The binder, a nanobody, covers a β-sheet face of elongation factor 1-beta from the TACK group of archaea, where hydrophobic side chains lie beside an exposed strand edge. All structures and binding effects described here were computed, not measured.

Target: MGAILVVYKVFPEDIVEDFEPLKAKIKAILPQASAIEGWGTEDVAFGLKALLVQIRFPEDKMGVVEEFEQALAKIQGVSQAEAFNIRRTSRD

Starting nanobody: EVQLVESGGGVVQPGGSLRLSCAASGFTFSSSGMSWVRQAPGKGPEWVSSISEGGGTTMYADSVKGRFTISRDNSKNTLYLQMNSLRPEDTALYYCAKDWLFPDEGERSSQGTLVTVSS

Folding the sequences together gives this model.
């Protein structure tokens, strides 16, 4: 069964010292049959950090990636979100 | 030719630590994101961690967060994985990859280094 792996880079509107609230909001919009595989941060500039999240989406469900991306962009406190890297994978 | 050579694996008790190294050659190491991937016996590959070209961005799988630290030394063309608080479920063949995302099993170009965590 295959999957689509995407790493998202999520840019907050302001400096964030604790990403746990934003992580919780992202978990809340995760589509059915999808999983968060891990997190990271990136130093952008002037104390601003971006939050990275790697998500596994089911290959055979239409629209889940677009649905998630639309919801992600609407989270309060998010300035921008972008797919940083995309890969299709086969999984046993 | 791209070459990646892993080392530092071994047998440790639960709670122990190991530091893995990945020596890279055949490409411009400082211009490539890198990843650690592991594969337990009879299982598919599992992404562990990734690091950006300059080392300013790191990502970790939830299963290793807080216990593993990825790092790199671009002057030595070497990628590292510091593994602390090791558990039996960390037992796997560990290998590095020239990419941010986890490649499929067929894309592995190195032998890896074996980590066994057992009492």
């Amino acid at each position: 069964m295959g999957a689509i792996l995407v790493v998202y880079k999520v840019f907050p509107e302001d400096i964030v010292e604790d990403f746990e609230p934003l992580k919780a909001k992202i978990k809340a919009i995760l589509p059915q049959a999808s999983a968060i595989e891990g997190w990271g941060t990136e130093d952008v500039a002037f104390g601003l950090k971006a939050l990275l999240v790697q998500i596994r989406f089911p290959e055979d469900k239409m629209g889940v990636v677009e649905e998630f991306e639309q919801a992600l962009a609407k989270i309060q406190g998010v300035s921008q979100a972008e797919a940083f890297n995309i890969r299709r994978t086969s999984r046993d | 030719e791209v070459q990646l050579v892993e080392s530092g694996g071994g047998v440790v008790q639960p709670g122990g630590s190991l530091r893995l190294s990945c020596a890279a050659s055949g490409f411009t190491f400082s211009s490539s994101g890198m990843s650690w991937v592991r594969q337990a016996p009879g299982k598919g590959p599992e992404w562990v961690s990734s690091i950006s070209e300059g080392g300013g961005t790191t990502m970790y799988a939830d299963s290793v967060k807080g216990r593993f630290t990825i790092s790199r030394d671009n002057s030595k063309n070497t990628l590292y994985l510091q593994m602390n608080s090791l558990r039996p479920e960390d037992t796997a063949l560990y290998y590095c990859a020239k990419d941010w995302l986890f490649p499929d099993e067929g894309e592995r170009s190195s032998q890896g280094t074996l980590v066994t965590v057992s009492s």

Numbering is sequential along each chain, with no antibody scheme. At the start, binder Thr58, Tyr60 and Asp62 formed backbone hydrogen bonds with target Thr41, Trp39 and Glu37 along that edge. The binder's CDR3 loop, from Trp100 to Asp104, lay over target Val7, Phe84, Asn85, Arg87 and Thr89.

## Variant 1: T57Y/T58Q

For T57Y/T58Q, binding was expected to be weaker than the starting design's. Binder Thr57 had hydrogen-bonded to target Glu42 and rested against Leu52, while binder Thr58 paired with the strand edge. The variant could not be placed reliably, so crowding by the larger tyrosine was only a possible cause.

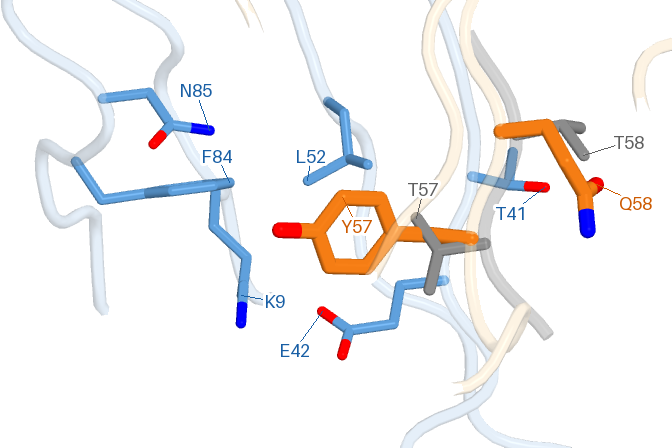
T57Y/T58Q, with old side chains gray, new ones orange and target residues, including Thr41, Glu42 and Leu52, blue. In every panel, a dashed line is a polar contact in that particular model; the discussion ignores those that don't recur across predictions.

## Variant 2: G56L/W100V/L101T/F102M

For G56L/W100V/L101T/F102M, the prediction was worse binding than the start. Binder Trp100 had covered target Phe84, and binder Leu101 had met target Val7 and Asn85. Shrinking both may have cost hydrophobic contact, but no dependable complex emerged to show it.

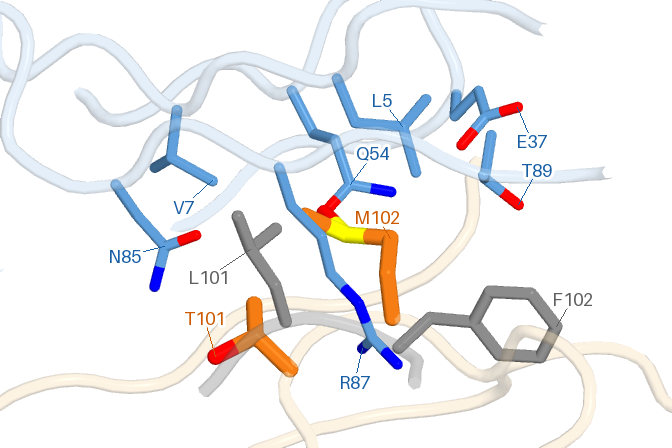
L101T and F102M near target Val7, Asn85 and Arg87.

## Variant 3: T58R/L101P

T58R/L101P enhanced predicted binding and became the best design so far. Binder Arg58 kept the backbone bond to target Thr41. Pro101 retained leucine's contacts and added target Phe84, while binder Phe102 gained contact with target Val7, Gln54 and Asn85. Proline may have shaped the loop to fit the sheet, although neither mutation was tested alone.

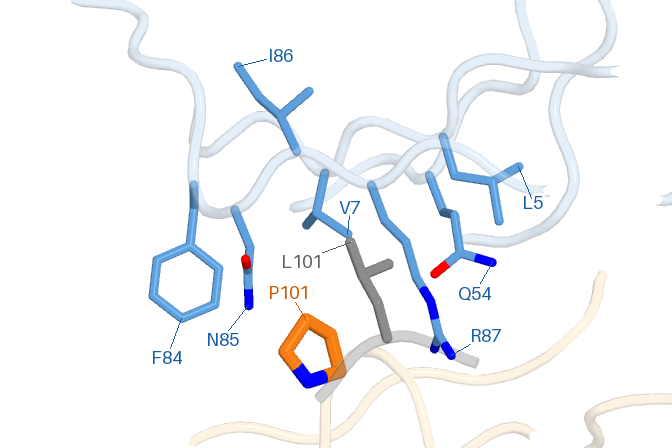
L101P near target Val7, Phe84 and Asn85.

## Variant 4: M59H/P103A

The M59H/P103A variant was predicted to bind far worse than variant 3. Binder Met59 had nestled among target Val7, Trp39, Gly40, Leu52 and Gln54, and binder Pro103 had made a backbone hydrogen bond to target Arg87. Polar, rigid histidine may suit that largely nonpolar patch poorly, but the new binding geometry was uncertain.

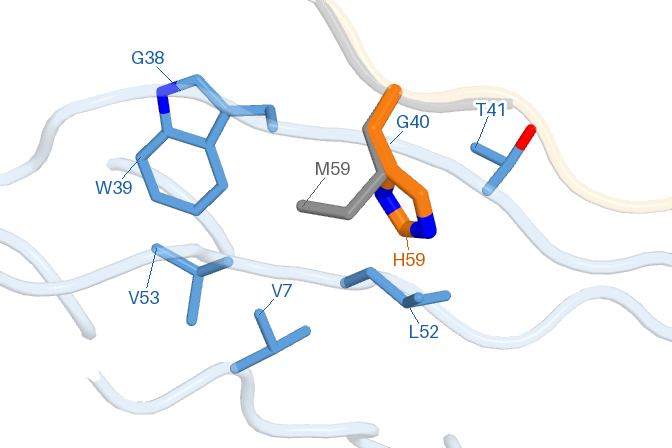
M59H laid onto the earlier design's pose, near target Val7, Trp39 and Leu52.

## Variant 5: T57K/R58S

Introduced into variant 3, T57K/R58S produced a loss in computed binding. Lysine might seem a natural partner for target Glu42, but it removed the threonine hydroxyl that had bonded there. With no trustworthy placement of the binder, nothing supported a compensating salt bridge.

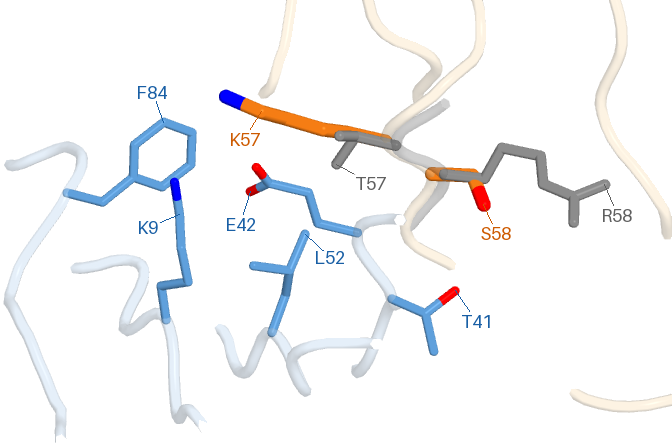
T57K/R58S near target Lys9, Thr41 and Glu42.

## Variant 6: F102I/P103S

With F102I/P103S, the modelled binder was likely looser than variant 3. Binder Phe102 had spread across target Leu5, Val7, Gln54, Asn85 and Arg87. Isoleucine offers less surface and serine frees the backbone, so either could have unsettled the loop, whose new contacts could not be established.

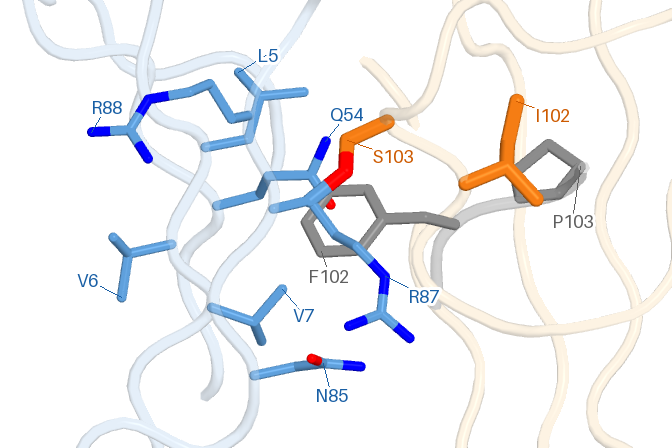
F102I/P103S near target Leu5, Val7 and Arg87.

## Variant 7: T57Y/M59V

For T57Y/M59V, expected binding was far weaker than variant 3's. The binder gave up both the threonine bonded to target Glu42 and the methionine reaching target Val7 and Leu52. Tyrosine may have been too large and valine too short, though no reliable structure confirmed either.

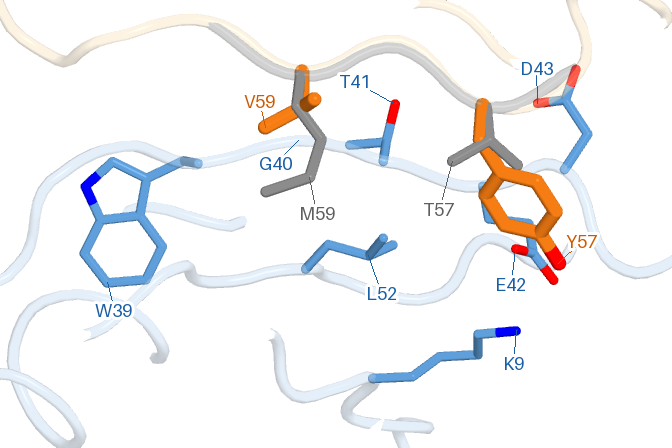
T57Y/M59V laid onto the earlier design's pose, near target Trp39, Glu42 and Leu52.

## Variant 8: G56N/E105W

For G56N/E105W, the computed call was no real difference, and variant 3 remained the best design so far. Binder Asn56 kept glycine's backbone bond to target Asp43. Trp105 lost glutamate's hydrogen bond to target Thr89 and found no lasting partner, suggesting that this bond was dispensable.

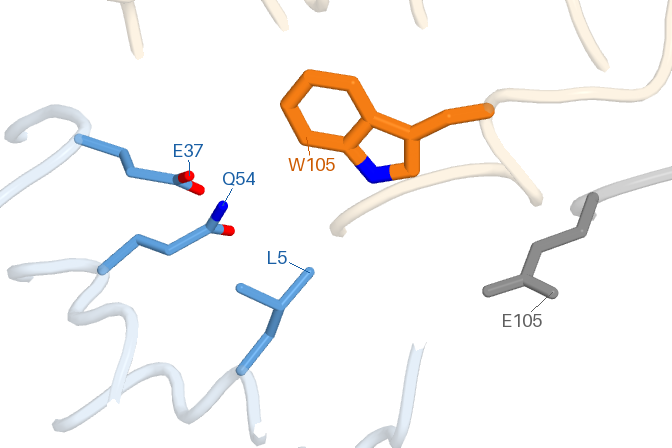
E105W, with the old binder laid onto the new pose, and target Leu5, Glu37 and Gln54.

## Variant 9: T57P/P101G/F102Y/E105A

T57P/P101G/F102Y/E105A diminished predicted binding relative to variant 3. Binder Pro57 had no hydroxyl for target Glu42, and Gly101 lacked the ring that had touched target Val7, Phe84 and Asn85. Both were plausible costs, but the complex was too uncertain to separate them from the other mutations.

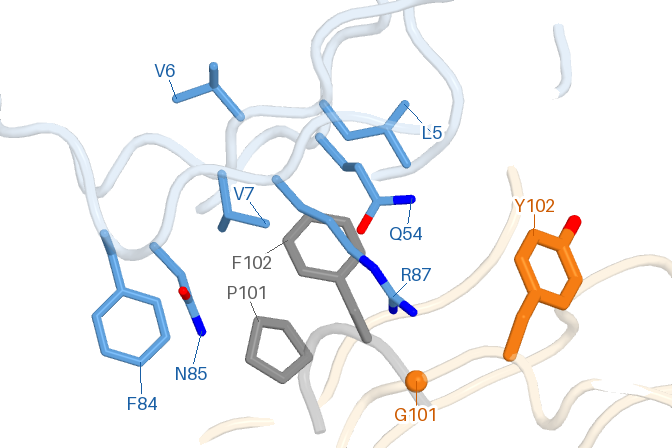
P101G and F102Y laid onto the earlier design's pose, near target Val7, Phe84 and Asn85.

## Variant 10: M59I

The M59I variant was predicted to bind worse than variant 3. Isoleucine is hydrophobic but shorter than methionine and branched near the backbone. In this setting it may have fitted less well between target Val7, Trp39 and Leu52, although no convincing arrangement was found.

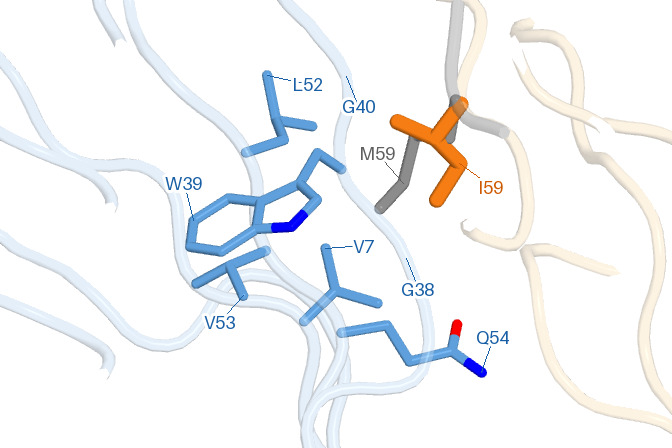
M59I near target Val7, Trp39, Leu52 and Gln54.

## Variant 11: M59Y/F102L

Added to variant 3, M59Y/F102L produced a large loss in modelled binding. Both original side chains had touched target Val7 and Gln54, so one patch was altered from two sides. Tyrosine's bulk may have been hard to accommodate, but the new contacts were unresolved and neither mutation could be singled out.

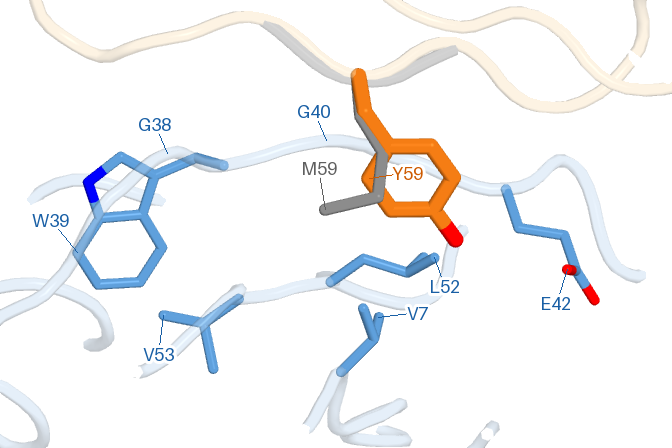
M59Y laid onto the earlier design's pose, near target Val7, Trp39 and Leu52.

## Variant 12: T57I/R58S

T57I/R58S gave a binder predicted to be looser than variant 3. Binder Ile57 reached target Phe84 but lost the hydrogen bond to Glu42. Ser58 only grazed the strand edge, and the backbone bonds to target Thr41 and Asp43 disappeared. New contacts from binder Trp47 and Trp100 apparently did not make up for the lost pairing.

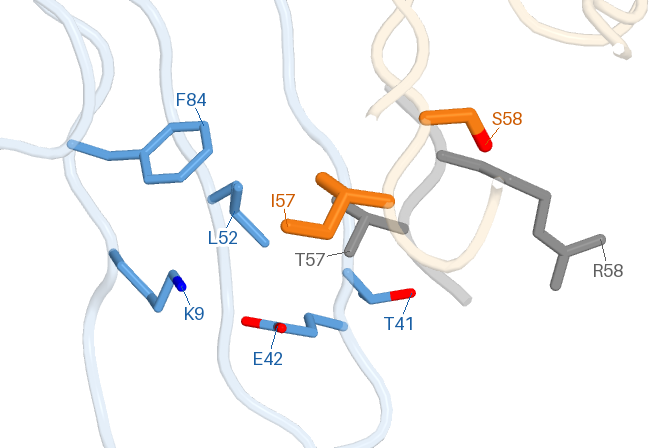
T57I/R58S near target Thr41, Glu42 and Phe84.

## Variant 13: T57Q

For T57Q, binding was expected to be weaker than variant 3's. Glutamine can donate hydrogen bonds, but from farther out than threonine. Although the binder's position was left in doubt, this single mutation suggested that polarity alone was not enough beside target Glu42.

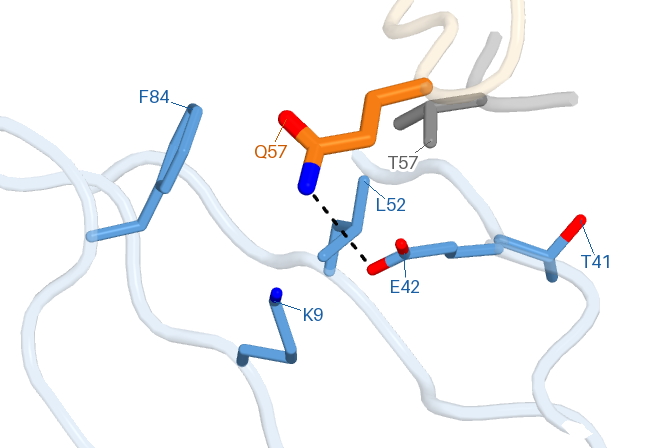
T57Q near target Glu42, Leu52 and Phe84.

## Variant 14: G56K/R58T/M59I/P101F

For G56K/R58T/M59I/P101F, the prediction was better binding, and it replaced variant 3 as the best design so far. Binder Phe101 covered target Leu5, Val7, Asn85, Ile86 and Arg87 and made a backbone bond to Arg87, while binder Phe102 withdrew from target Leu5, Val7 and Gln54.

At the edge, binder Thr58 kept the strand pairing, Lys56 traded the bond to target Asp43 for contact with Glu42, and binder Ile59 lay on target Gly38, Trp39, Gly40 and Gln54. M59I had been unfavorable alone, so its companions either accommodated it or outweighed its cost.

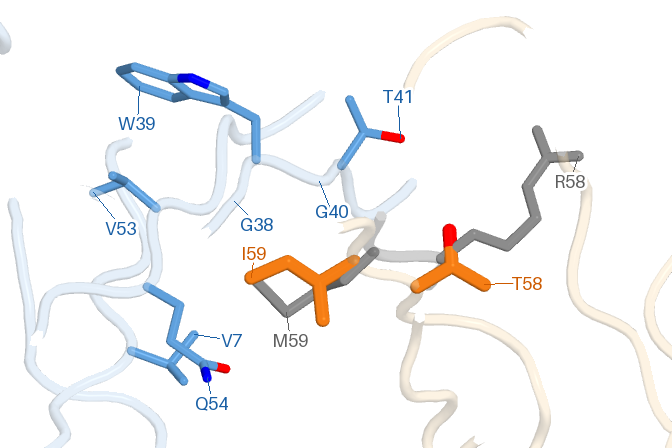
R58T and M59I near target Trp39, Gly40 and Thr41.

## Variant 15: T57S

T57S enhanced computed binding over variant 14 and was carried forward. Binder Ser57 kept the hydrogen bond to target Glu42 while losing contact with Leu52 and Phe84. The hydroxyl therefore seemed more important than threonine's methyl group, though the contacts did not explain the gain itself.

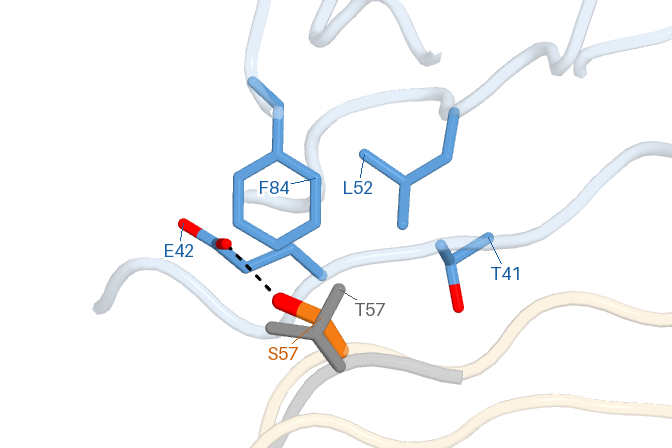
T57S near target Glu42, Leu52 and Phe84.

## Variant 16: F101H

The F101H variant was predicted to bind worse than variant 15. Binder Phe101 had spanned the sheet from target Leu5 and Val7 to Arg87, whereas histidine merely brushed Arg87. Binder Phe102 moved onto target Leu5 and Gln54, but hydrogen bonds from binder Trp100 and Phe102 were lost. A smaller, more polar ring probably suited this hydrophobic patch less well.

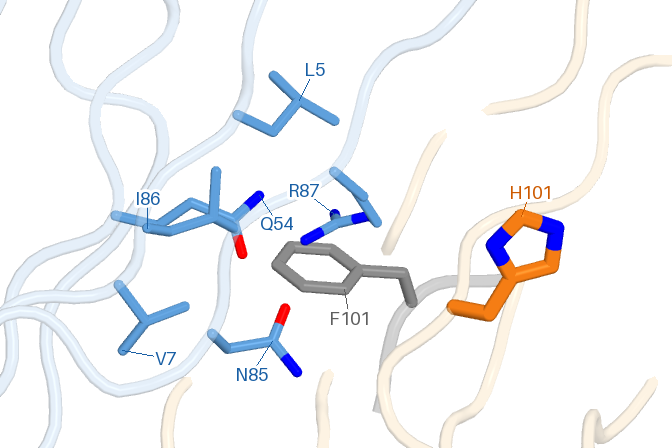
F101H near target Leu5, Val7 and Arg87.

## Variant 17: G33A/F102L

Introduced into variant 15, G33A/F102L produced a gain in predicted binding and was kept. Binder Leu102 preserved the backbone bond to target Arg87 and added contact with Arg91. Binder Asp99 gained a salt bridge to target Arg87, while binder Phe101 and Asp104 lost hydrogen bonds to target Arg87 and Ser90, respectively. Ala33 made no consistent target contact, but an indirect contribution remained possible.

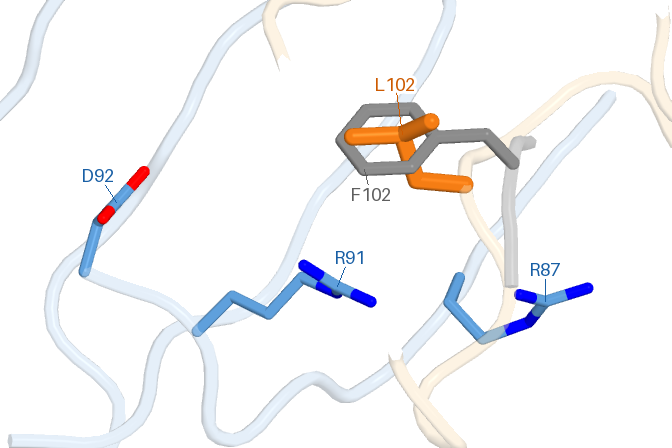
F102L near target Arg87, Arg91 and Asp92.

## The resulting design

Variant 17 was the best overall, with a confidently modelled interface and far better predicted binding than the start. Its net mutations were G33A/G56K/T57S/M59I/L101F/F102L.

Final nanobody: EVQLVESGGGVVQPGGSLRLSCAASGFTFSSSAMSWVRQAPGKGPEWVSSISEGGKSTIYADSVKGRFTISRDNSKNTLYLQMNSLRPEDTALYYCAKDWFLPDEGERSSQGTLVTVSS

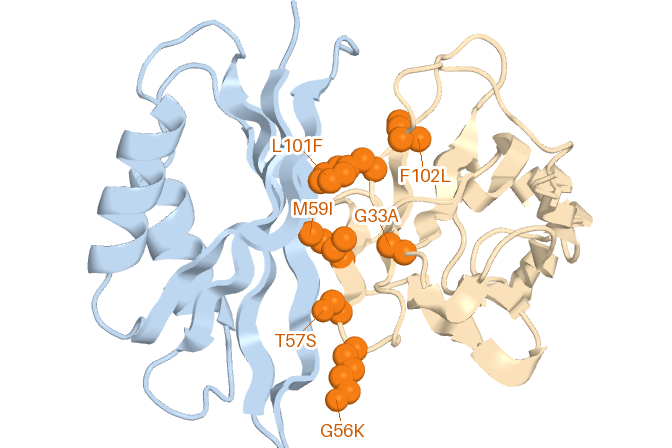
The final complex, with the target pale blue, the binder pale orange and side chains that differ from the start as orange spheres.

The predictions favored backbone pairing along the strand edge, with binder positions 56, 58 and 60 bonded to target Asp43, Thr41 and Trp39. Position 57 did best with a small hydroxyl side chain facing target Glu42, serine ahead of threonine. Position 59 suited methionine or, alongside the other mutations of variant 14, isoleucine.

On the sheet face, they favored binder Trp100 over target Phe84 and a hydrophobic residue at 101, ultimately phenylalanine, over target Leu5 and Val7. With Phe101 in place, leucine served at 102, its backbone joining binder Asp99 in holding target Arg87.

They argued against larger or nonpolar residues at 57 and histidine at 101. Histidine, valine and tyrosine at 59 accompanied the largest predicted losses, though always with a second mutation. Because M59I and F102L each appeared in both losses and gains, positions 59, 101 and 102 are best judged together.